# Design review: a minibinder against a DUF4265 protein

The binder covered a broad surface of a DUF4265 domain-containing protein from Gammaproteobacteria, made up of strands and loops rich in tyrosine, serine and acidic residues. The 70-residue design met this surface with four helices and their adjoining loops. All structures and binding effects were computed, with a model scoring each interface, and none was measured.

Target sequence: MNVNDEYVKVTFPLKRDKNGYPPTDYESIWTKKNNENHYIIDNIPFYIYGISKGDSVIFHLEQGEYFVSKITQRGGHSTFRVYVFNQKNLNSILKKIQQLGCFTSSSTNSTYFSLDVPPSIDLSIIDNYLSNLTISGIIEYEDACIQHKGISKNRKLECESLFNIIFKGSP

Starting binder: MRKVEPLTLADILGLHYDLGRDEPNPLGPSEQRFWASEEGRAIIAHAETEAGRRAYAQMAVERARERRRR

Each mutant was compared with the parent sequence, meaning the best design up to that point.

## 1. I43S

Binder I43, in helix 3, rested against target P23. The serine mutant ranked lower and was dropped. S43 made no lasting contact with the target, probably because a small polar side chain could not cover the proline ring.

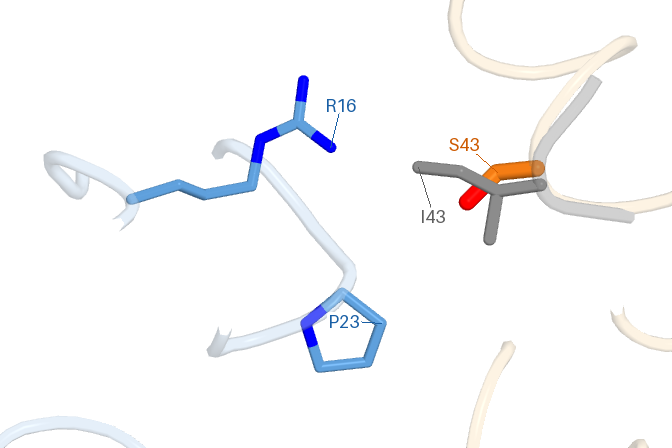
I43S near target R16 and P23, with the old side chain gray, the new one orange and target residues blue. In every panel, a dashed line is a polar contact in that particular model; a bond that most other predictions lack is treated as absent in the text.

## 2. R65M and R67M

In binder helix 4, R65 formed a salt bridge with target E140, while R67 paired with target E142 and E158 and touched Y49 and the D143 backbone. The double swap was predicted to be neutral and was not kept. M65 lay against E140, and M67 against Y49, E142 and E158. Nonpolar contact may have offset the lost salt bridges.

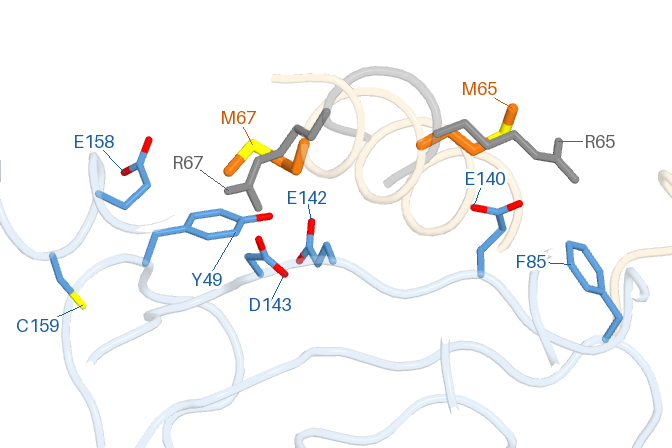
R65M and R67M with target Y49, E140, E142 and E158.

## 3. A60F

Binder A60, also in helix 4, touched target Y21 and Y112. Phenylalanine was predicted to stabilize the complex, and this mutant became the parent sequence. The ring reached target R81, Y83, Y112 and E142, suggesting that it filled space alanine had left empty beside the tyrosines.

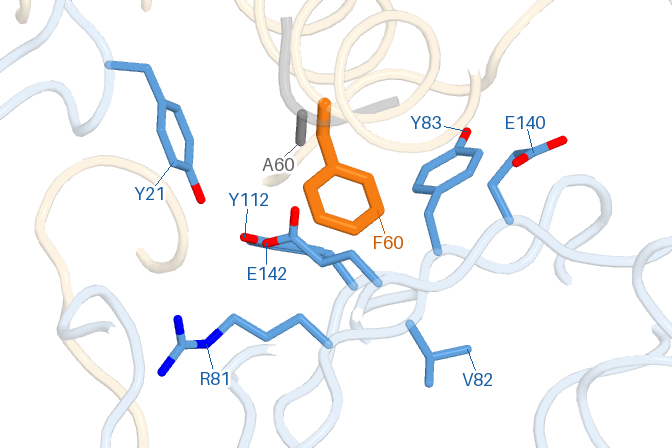
A60F among target Y21, R81, Y83, Y112 and E142.

## 4. R68M

Near the end of helix 4, binder R68 formed a salt bridge with target E140. Methionine left the ranking about the same, so arginine stayed. M68 settled against target Y141, E142 and D143, apparently an even trade for the charge pair.

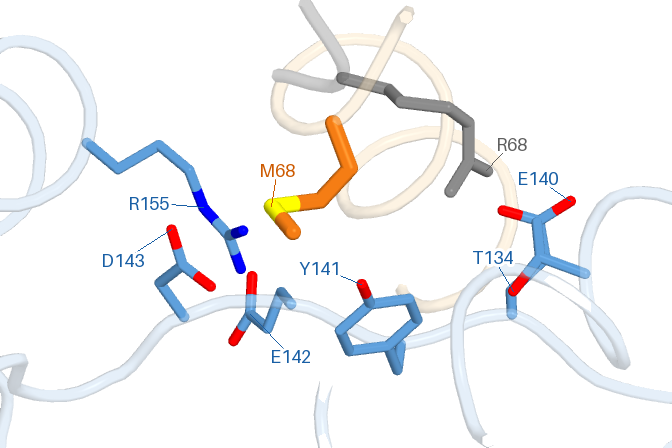
R68M beside target E140, Y141, E142 and D143.

## 5. R33Y and R67Q

Binder R33, in helix 2, paired with target E65. Binder R67 bridged to target E142 and E158 and touched L162 and the D143 backbone. The mutant was far inferior by the score and was discarded.

The binder adopted a different pose, with Y33 against target Y7 and W30, and Q67 against E142, D143 and L162. Since the mutant carrying R67M had tolerated losing that charge, the broken R33 salt bridge was a plausible cause, but neither swap was tested alone.

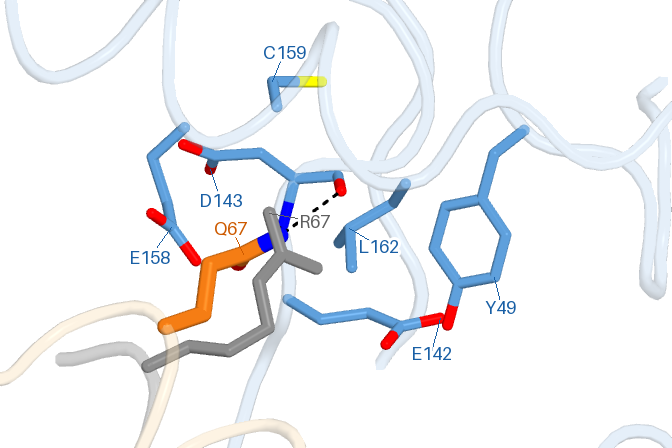
R67Q with target E142, D143, E158 and L162.

## 6. R65D and R69H

Binder R65 paired with target E140, whereas R69, farther along helix 4, had no persistent partner. Together the swaps were expected neither to help nor to hurt, and the parent sequence stood. D65 put a negative charge near E140, and H69 remained unengaged. Tolerance of a charge reversal suggested that this salt bridge contributed little.

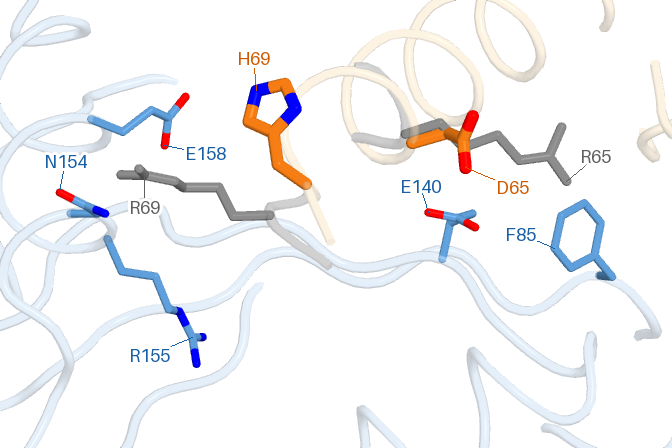
R65D and R69H near target F85, E140 and E158.

## 7. A64G

Binder A64, in helix 4, only grazed target E140, Y141 and E142. Glycine was predicted to be deleterious and was rejected. G64 still brushed E140 and Y141, so the contacts changed little. Removing the methyl group may have left a gap, and glycine also tends to loosen helices.

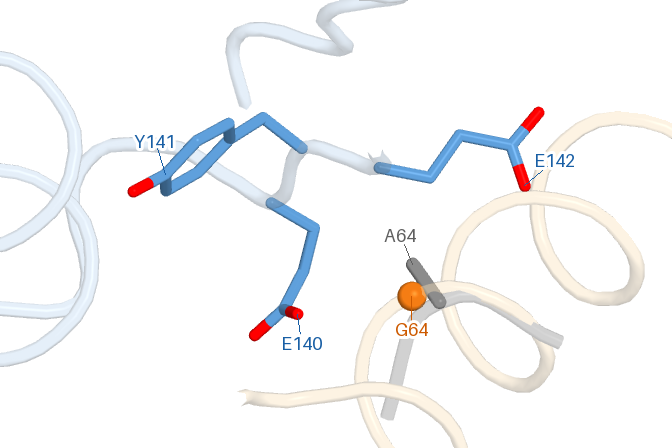
A64G opposite target E140, Y141 and E142.

## 8. F34D and F60H

Binder F34, in helix 2, covered target R16, P23, T24 and D25, while F60 sat against target R81, Y83, Y112 and E142. The mutant ranked lower, and both phenylalanines were retained.

D34 hydrogen-bonded to target T24 and the D25 backbone but brought like charges together at D25. H60 touched target Y21 and hydrogen-bonded to Y112, losing Y83. The new polar bonds probably failed to repay the lost nonpolar contact, though the cost could not be divided between the swaps.

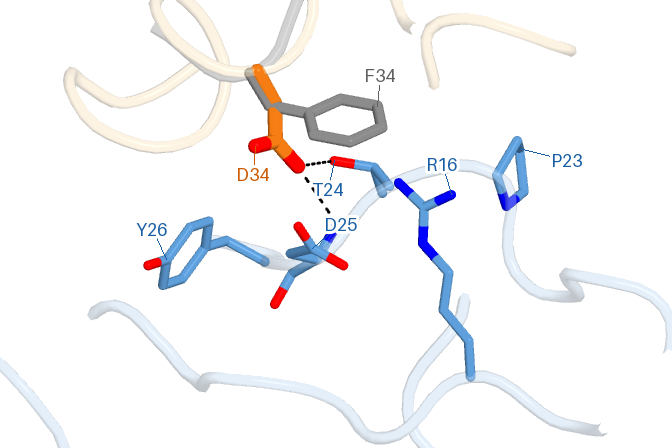
F34D against target R16, P23, T24, D25 and Y26.

## 9. Y17S

Binder Y17, in the loop after helix 1, used its backbone to hydrogen-bond with target S105 and S106. Serine was predicted to be beneficial and was carried forward.

S17 kept the same bonds, so its own contacts did not explain the gain. Nearby, binder H16 gained a hydrogen bond to target E27, and binder R21 one to the target D42 backbone. A smaller side chain may have let the loop settle better.

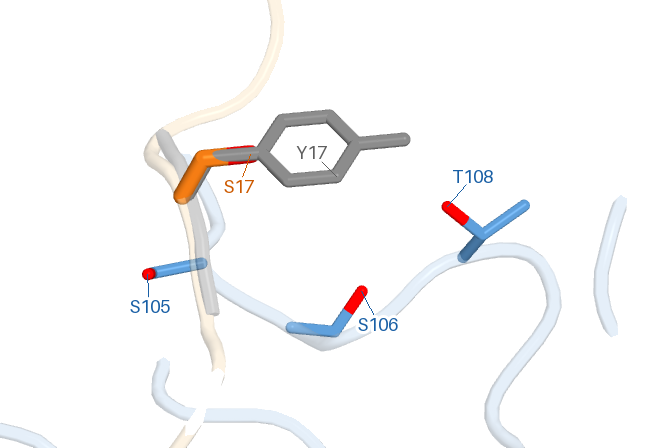
Y17S beside target S105, S106 and T108.

## 10. R68W

In this parent sequence, binder R68 touched target T134 and Y141, bonded to the Y141 backbone and paired with E140. The tryptophan mutant ranked about level and was set aside. W68 spread over target S131, T134, I135 and Y141 but gave up the polar bonds. As with methionine, the exchange seemed to matter little at this peripheral position.

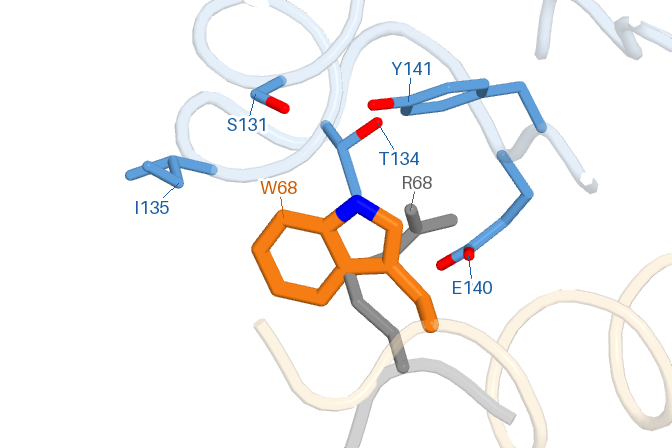
R68W with target S131, T134, I135, E140 and Y141.

## 11. S30M

Binder S30, early in helix 2, touched target Y26 and hydrogen-bonded to target E65 through both side chain and backbone. Methionine was predicted to destabilize the complex and was not adopted. M30 kept the backbone bond and reached target F67, but lacked the hydroxyl bond to E65. That polar link was probably worth more than the added bulk.

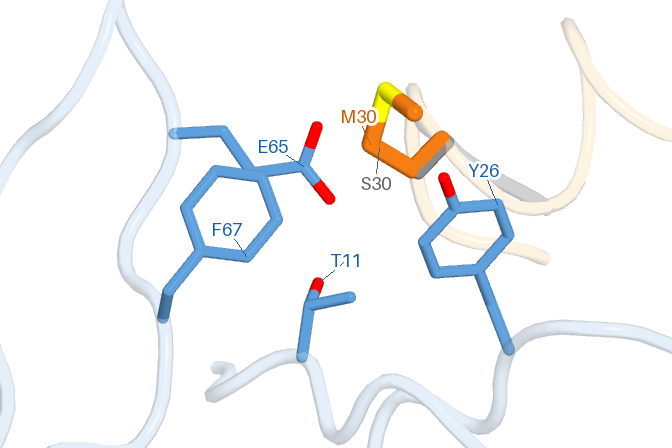
S30M near target Y26, E65 and F67.

## 12. R2E and A64M

Binder R2, in the N-terminal loop, lay against target F85, and binder A64 made only glancing contact with target E140, Y141 and E142. This mutant was superior by the score and became the parent sequence.

E2 still touched F85, while M64 extended across target Y83, Y112, E140, Y141 and E142. Binder F60 also gained contact with target Y21 and P23. Better filling at position 64 was the likelier explanation, consistent with the glycine result, but R2E could have contributed.

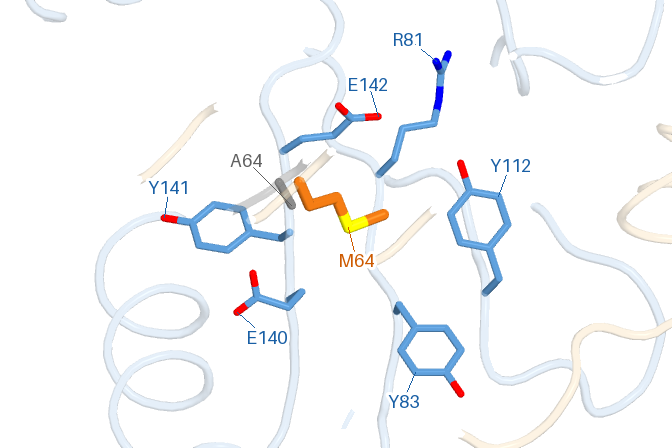
A64M among target Y83, Y112, E140, Y141 and E142.

## 13. R65K

Binder R65 still leaned on target E140 and formed a salt bridge with it. Lysine was predicted to be neutral, so the parent sequence was unchanged. K65 touched E140 without the salt bridge, again suggesting that this pairing was dispensable.

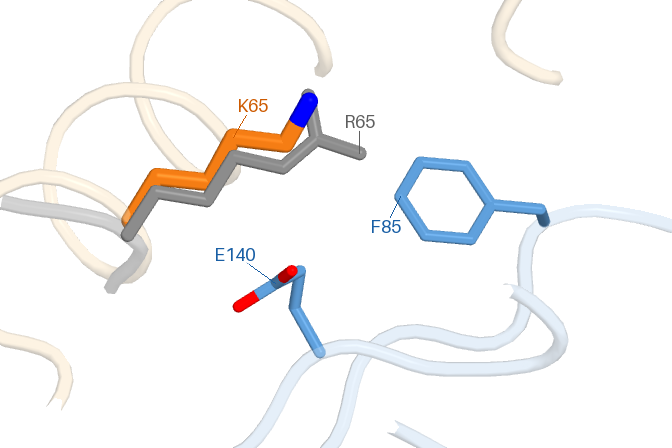
R65K beside target F85 and E140.

## 14. D18Y

Binder D18, in the loop after helix 1, touched target N43 and I44 and hydrogen-bonded to S105 and the I44 backbone. Tyrosine was expected to hurt and was dropped.

Y18 lay against target W30 and N43 without those bonds. Binder L19 and R21 also lost their hydrogen bonds to the backbones of target T104 and D42, respectively. The compact aspartate had probably anchored this whole stretch.

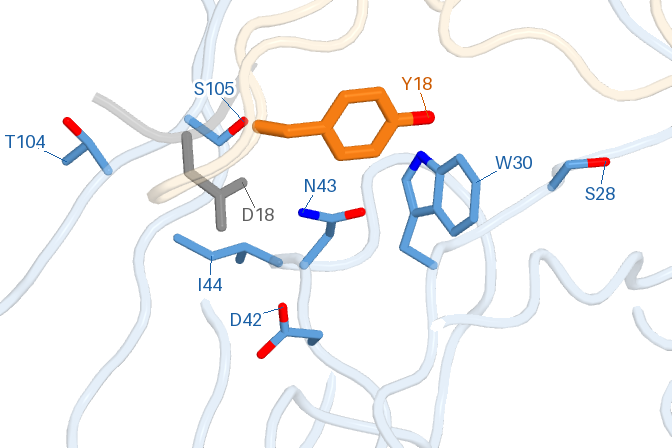
D18Y with target W30, D42, N43, I44, T104 and S105.

## 15. S17Y and F60A

These swaps restored two starting residues. Binder S17 had backbone bonds to target S105 and S106, and binder F60 nestled among target Y21, P23, Y47 and Y112. The mutant ranked far lower and was rejected.

Y17 kept only the S106 bond, binder H16 lost its bond to S105, and A60 touched only Y112. Both reversals probably contributed, since each forward swap had ranked higher on its own.

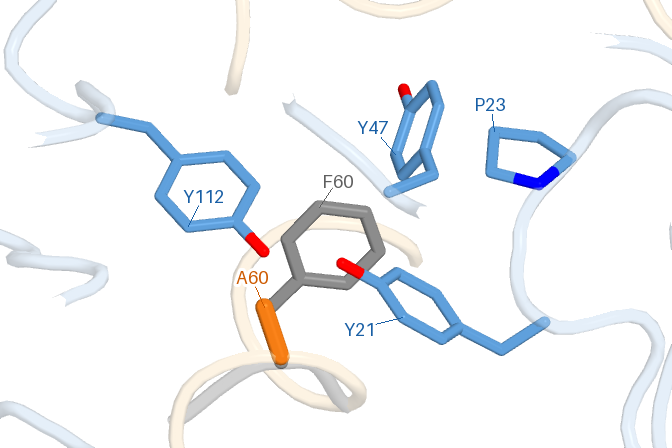
F60A opposite target Y21, P23, Y47 and Y112.

## The final design

The best design was mutant 12, carrying R2E, Y17S, A60F and A64M. It ranked far higher than the start, and its interface was predicted with confidence.

Final binder: MEKVEPLTLADILGLHSDLGRDEPNPLGPSEQRFWASEEGRAIIAHAETEAGRRAYAQMFVERMRERRRR

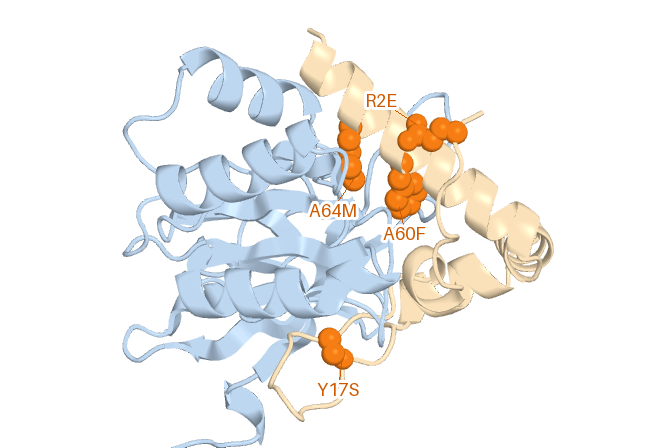
The final complex, with the target pale blue, the binder pale orange and side chains that differ from the start as orange spheres.

## What the target wanted

The predictions favored large nonpolar side chains on helix 4, facing the tyrosine-rich patch around target Y21, Y83 and Y112. Phenylalanine at binder position 60 had the clearest support, and methionine at 64 was favored in combination with R2E.

Elsewhere they favored small polar residues: binder S17 and D18 along target S105, S106 and I44, and binder S30 at target E65. Binder I43 appeared preferable to serine, although its P23 contact was absent from the final model. Keeping binder R33 and F34 looked prudent, on evidence from double swaps only.

Binder positions 65 and 68 tolerated varied chemistry without predicted gain. The changes to avoid were bulky replacements at 17, 18 and 30, shrinking 60 or 64, an acid at 34 beside target D25, and R33Y combined with R67Q.